# Minibinder design against an antitoxin SocA-like Panacea domain-containing protein

Target, from Gammaproteobacteria: MSNRIEFQFNAQKALEVILWLATKKPNIGYHALLKTLFFAEEYHLNHYGRTIVGDVYLAMDYGPVASTTYDLLKQEALAVELLDEDLPFENVHKKITPLRKPDLRKLSPSDIEALEYAVSQYGHYDFKRLTDITHQHPAWKKAREHDEHNPRMDYKDFLKESDDEIIQDLIDNSKLMRL

Starting minibinder: MKYIISLDKISEDGKEYLSLIRNEKKEFIKFLDKNGKILKILPLTKEEYKEILKKAKTFEELEKKFKEIERKQ

All structures and binding effects described here were computed, not measured.

## Contacts near target Tyr48, Arg105 and Asn173

Design 1 changed the binder's tyrosine 3 to tryptophan and leucine 53 to phenylalanine, and was predicted to impair binding. Tyr3, in the N-terminal loop, had rested against target Tyr48, and Leu53, in helix 1, against target Leu176 and Met177. The variant could not be placed reliably on the target. Either larger side chain might have crowded its site, and the starting design remained the baseline.

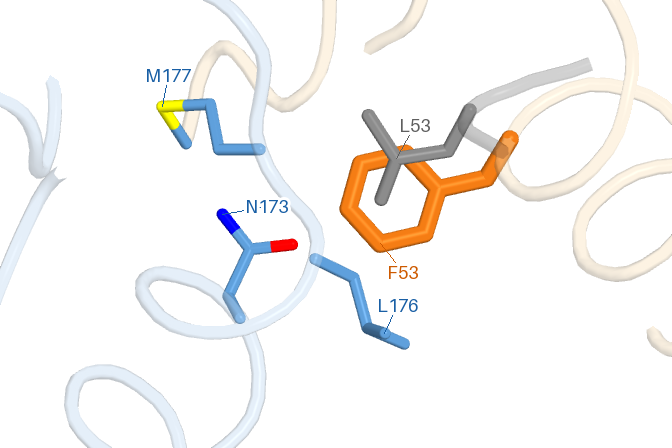
Binder leucine 53 to phenylalanine near target Asn173, Leu176 and Met177, with the old side chain gray, the new one orange and target residues blue. Each close-up shows one of several predicted models, with close polar atoms joined by dashes; the description keeps to bonds found in a majority of the models.

Design 2, lysine 9 to isoleucine and isoleucine 10 to lysine in strand 1, was predicted to be harmless but brought no clear gain. Position 9 lost only a faint contact with target Arg178 and Leu179. Lys10 still lay against target Arg105 and added hydrogen bonds to the backbone of target Leu104 and Leu107. Such bonds may do little more than replace those made with water. The pair was not kept.

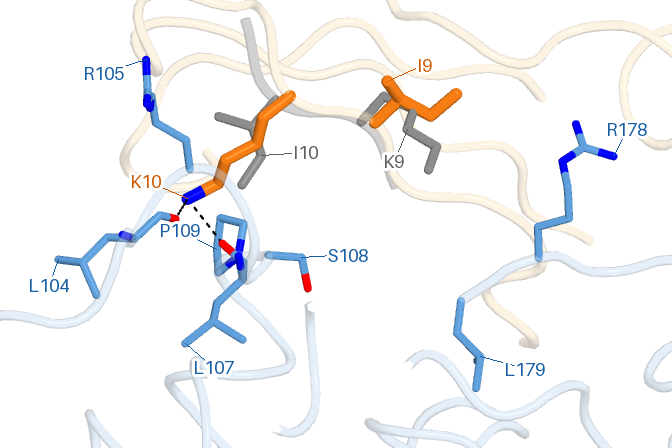
Binder lysine 9 to isoleucine and isoleucine 10 to lysine, with target Leu104, Arg105, Leu107, Arg178 and Leu179.

In design 3, glutamate 12 to alanine and arginine 22 to methionine were together predicted to be harmful, and no dependable binding position emerged. Glu12, in a loop, had made a backbone hydrogen bond to target Arg105. Arg22, in strand 2, had formed a salt bridge with target Asp169. Neutral methionine cannot do that, which may have contributed.

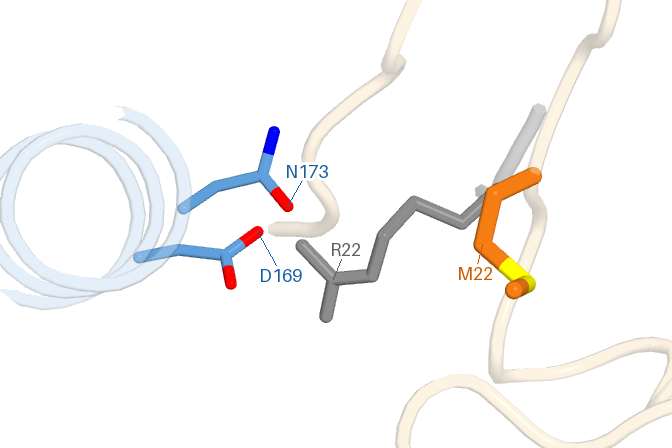
Binder arginine 22 to methionine, laid onto the baseline pose beside target Asp169 and Asn173.

Design 4 combined glutamate 12 to phenylalanine with tyrosine 49 to tryptophan and was predicted to impair binding. Its placement was also uncertain. Tyr49, in helix 1, had hydrogen-bonded to target Asn173, and tryptophan is bulkier and lacks the hydroxyl. The loop at position 12 changed too, so the cause stayed open.

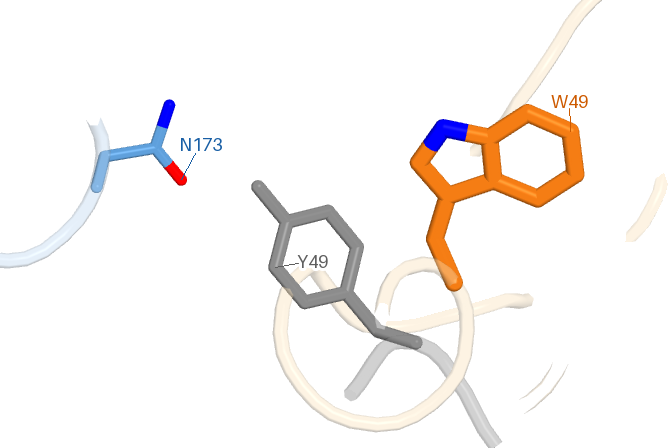
Binder tyrosine 49 to tryptophan, laid onto the baseline pose beside target Asn173.

## The strands, helix 1 and nearby loops

Tyrosine 17 to phenylalanine and leucine 53 to phenylalanine, in design 5, were predicted to improve binding. In strand 2, Phe17 touched target Ser108 as well as Pro109, its predecessor's partner. Phe53 added target Asn173 to its contacts with Leu176 and Met177, although binder Tyr49 lost its hydrogen bond to that asparagine. Broader packing may explain the gain, and the pair became the baseline. Since Phe53 was tolerated here, Trp3 looked the likelier problem in design 1.

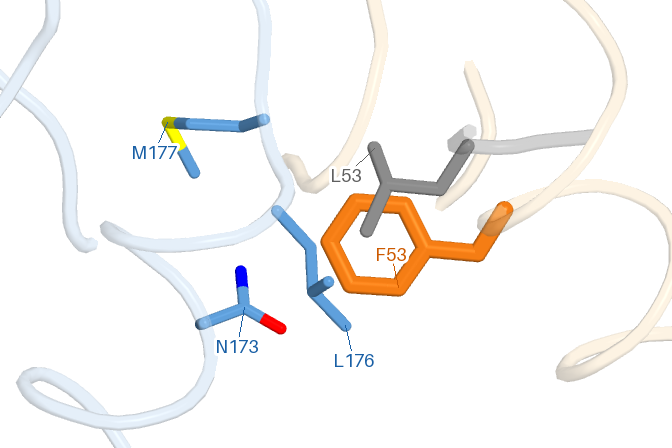
Binder leucine 53 to phenylalanine, with target Asn173, Leu176 and Met177.

Design 6 made a single replacement, isoleucine 5 to leucine, which was predicted to be harmful. Both residues packed against target Tyr48 and shared a backbone hydrogen bond with it, so the contacts did not explain the loss. Isoleucine branches close to the backbone and generally suits a strand better, which may have mattered in strand 1.

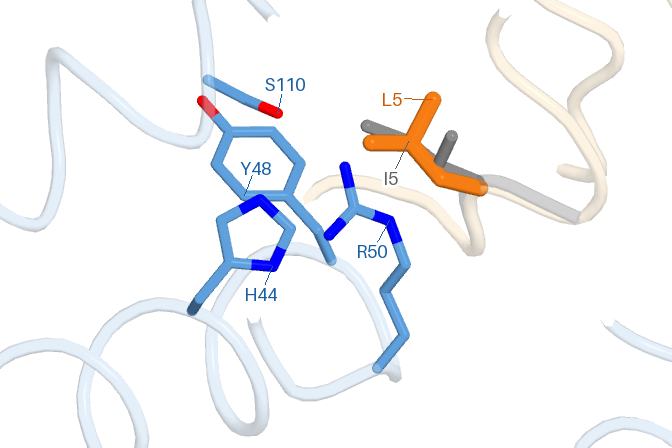
Binder isoleucine 5 to leucine, with target His44, Tyr48, Arg50 and Ser110.

For design 7, glutamate 12 to aspartate and glycine 14 to asparagine were predicted to impair binding severely. Both lay in the loop beside target Arg105, which Gly14 had only grazed, and the variant had no reliable pose. Aspartate kept the negative charge, so charge alone was not enough for this pair. A shorter side chain or the loss of flexible glycine may have reshaped the loop.

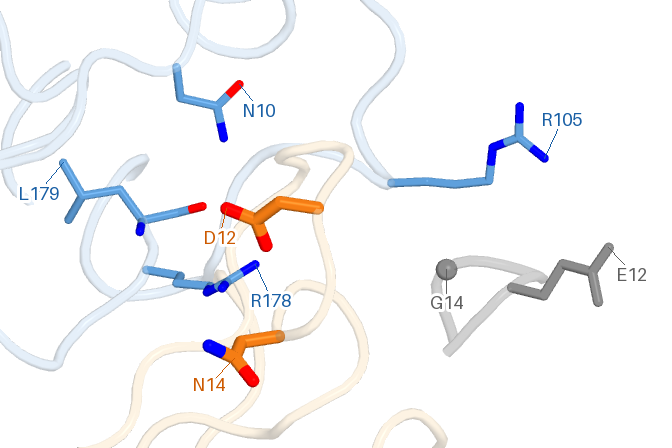
Binder glutamate 12 to aspartate and glycine 14 to asparagine, laid onto the baseline pose with target Asn10, Arg105, Arg178 and Leu179.

Design 8, phenylalanine 17 to tryptophan with lysine 57 to isoleucine, was predicted to be helpful. The larger ring kept target Ser108 and Pro109 and also reached Arg105 and Leu107. Lys57, in a loop, had placed a positive charge near target Arg178, whereas neutral Ile57 made no lasting contact. Wider coverage, less repulsion or both apparently outweighed some lost contacts, including the hydrogen bond from binder Asp8 to target Ser108. Both replacements entered the baseline.

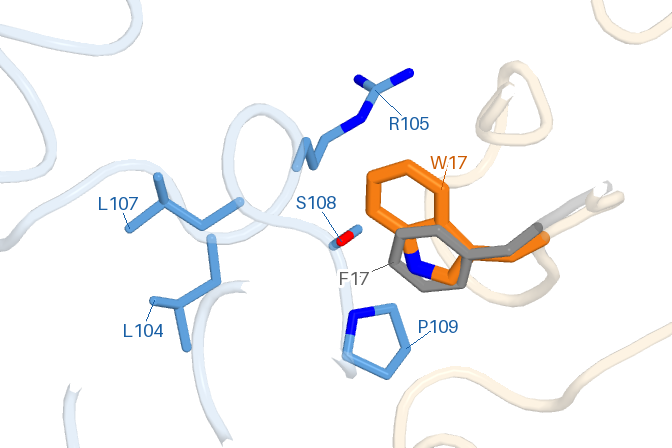
Binder phenylalanine 17 to tryptophan, with target Leu104, Arg105, Leu107, Ser108 and Pro109.

Design 9 paired isoleucine 5 to leucine with tryptophan 17 to phenylalanine and was predicted to be very harmful. It could not be positioned with confidence. Leu5 alone had cost less on an earlier baseline, so giving up the broad tryptophan contact with the target's Arg105 to Pro109 stretch may have added to the damage.

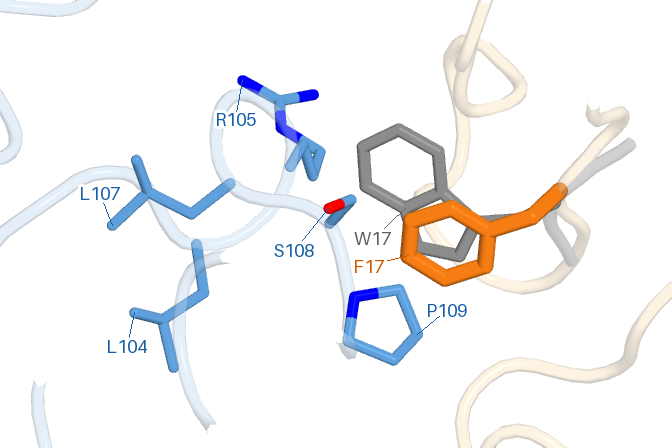
Binder tryptophan 17 to phenylalanine, with target Leu104, Arg105, Leu107, Ser108 and Pro109.

Phenylalanine 53 to isoleucine, the only replacement in design 10, was predicted to improve binding. Ile53 kept target Leu176, gave up Asn173 and Met177, and gained a backbone hydrogen bond to Arg178. Elsewhere, binder Ser6 paired with the backbone of target Arg178, and binder Lys2 formed a salt bridge with target Glu113. The smaller side chain may have let the two proteins settle together more favorably. This became the baseline.

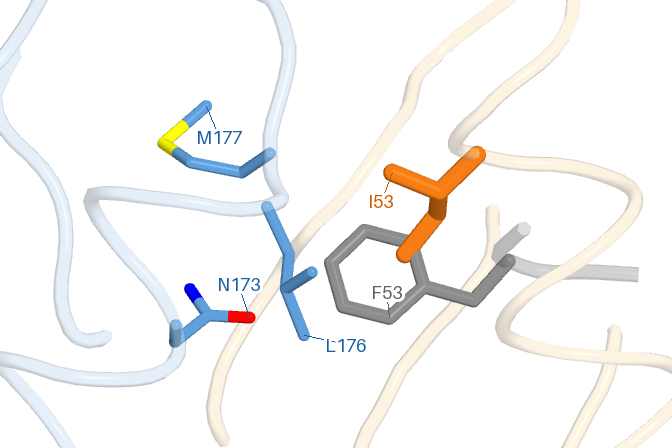
Binder phenylalanine 53 to isoleucine, with target Asn173, Leu176 and Met177.

In design 11, lysine 34 to arginine was predicted to impair binding. This loop position only brushed target Pro109 with either residue, and its charge was unchanged. The contacts offered no explanation.

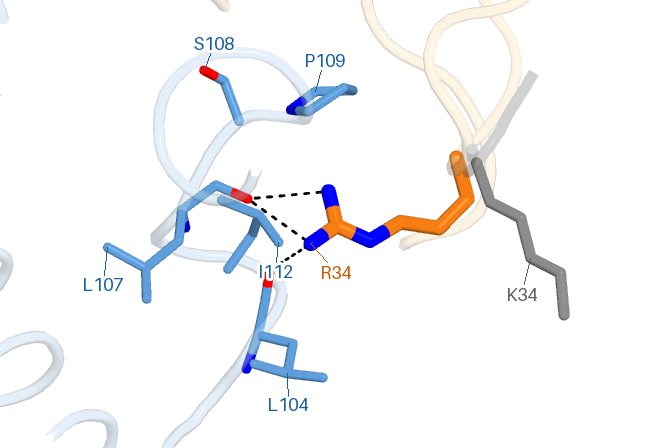
Binder lysine 34 to arginine, with target Leu104, Leu107, Ser108, Pro109 and Ile112.

## The binder's N-terminal segment

Design 12 changed lysine 2 to arginine and lysine 72 to arginine, a pair predicted to be helpful. Arg2 preserved the lysine's packing and hydrogen bonds at target His47 and Tyr48, along with the salt bridge to Glu113. It also added a hydrogen bond to His47, in keeping with arginine's extra donor groups. Position 72, in helix 2, made no lasting contact either way, so Arg2 was the likelier contributor, though it was not tested alone. Both were carried into the baseline.

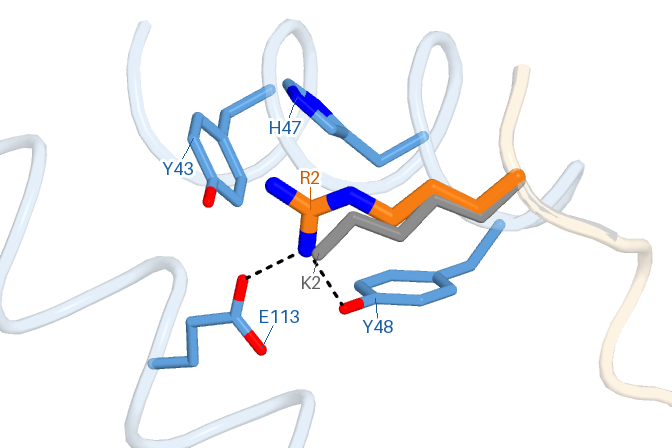
Binder lysine 2 to arginine, with target Tyr43, His47, Tyr48 and Glu113.

Arginine 2 to glutamate and isoleucine 4 to lysine, in design 13, were predicted to impair binding greatly. Glu2 held none of the arginine's contacts, plausibly because target Glu113 repelled it. Ile4, in strand 1, had lain against target Gly49 and Leu170, while Lys4 instead leaned on Tyr48 and hydrogen-bonded to the Gly49 backbone. The binder shifted, and its Met1 left target Asn46, Gly49 and Leu170.

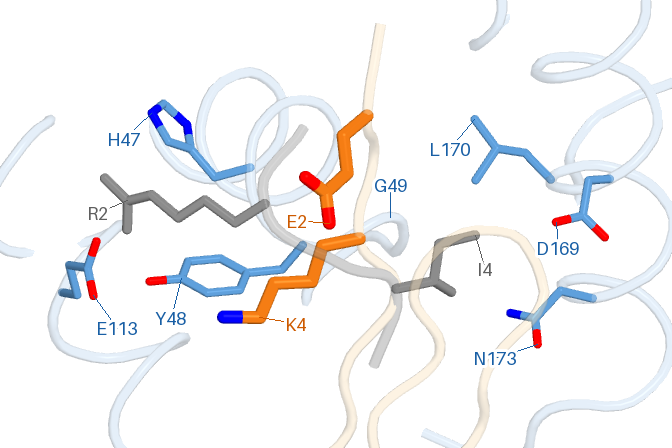
Binder arginine 2 to glutamate and isoleucine 4 to lysine, with target His47, Tyr48, Gly49, Glu113 and Leu170.

Design 14, isoleucine 4 to phenylalanine with glutamate 12 to isoleucine, was predicted to be strongly harmful and yielded no trustworthy pose. The ring may have been too bulky for the site at target Gly49 and Leu170. Isoleucine may also have disturbed the loop whose backbone had bonded to target Arg105.

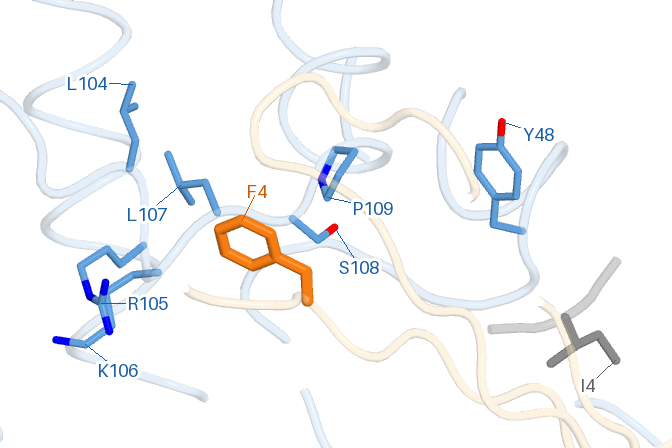
Binder isoleucine 4 to phenylalanine, laid onto the baseline pose with target Tyr48 and Leu104 through Pro109.

With arginine 2 to tyrosine and alanine 56 to valine, design 15 was predicted to impair binding. Tyr2 left target His47, Tyr48 and Glu113 for Ile166 and Asp169, and binder Met1 lost its packing. In the loop at position 56, packing against target Arg178 gave way to a backbone hydrogen bond. The new contacts apparently did not make up for those lost at the N-terminus.

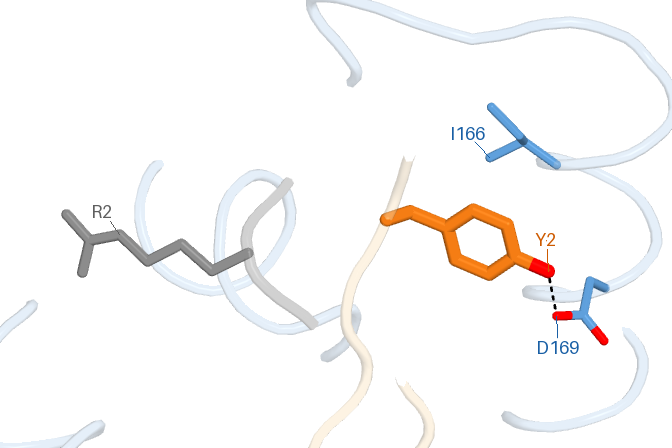
Binder arginine 2 to tyrosine, with the old binder laid onto the new pose beside target Ile166 and Asp169.

## What the target favored

Design 12 was the best overall, with a confidently modelled interface and far better predicted binding than the start. It carried Arg2, Trp17, Ile53, Ile57 and Arg72.

Final minibinder: MRYIISLDKISEDGKEWLSLIRNEKKEFIKFLDKNGKILKILPLTKEEYKEIIKKAITFEELEKKFKEIERRQ

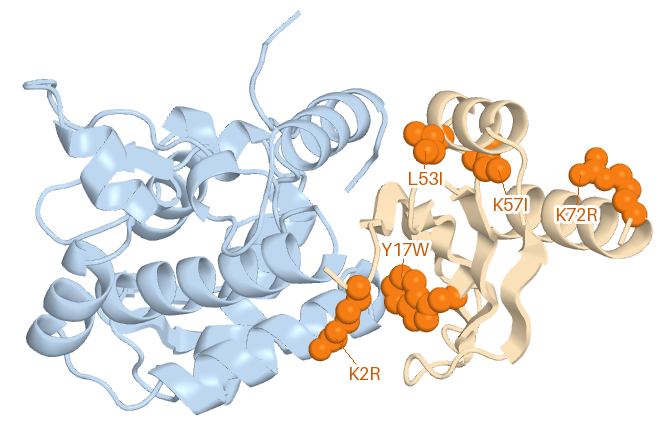
The final complex, with the target pale blue, the binder pale orange and side chains that differ from the start as orange spheres.

The predictions favored an N-terminal segment lying along target His47 to Gly49. That meant a positive hydrogen-bond donor at binder position 2 facing target Glu113, tyrosine at 3, and isoleucines at 4 and 5. They also favored a large aromatic at 17 over target Leu107 to Pro109, a compact hydrophobic residue at 53 against target Leu176 and Met177, and possibly no positive charge at 57 near target Arg178. Binder Asp8, Arg22 and Lys25 formed salt bridges with target Arg50, Asp169 and Glu165 respectively, though none was tested alone.

The clearest replacements to avoid were leucine at binder position 5 and arginine at 34, each predicted to be harmful by itself. Every design that replaced Ile4, Glu12 or Arg2 also fared worse, but always with a second replacement present, so those cautions were less certain.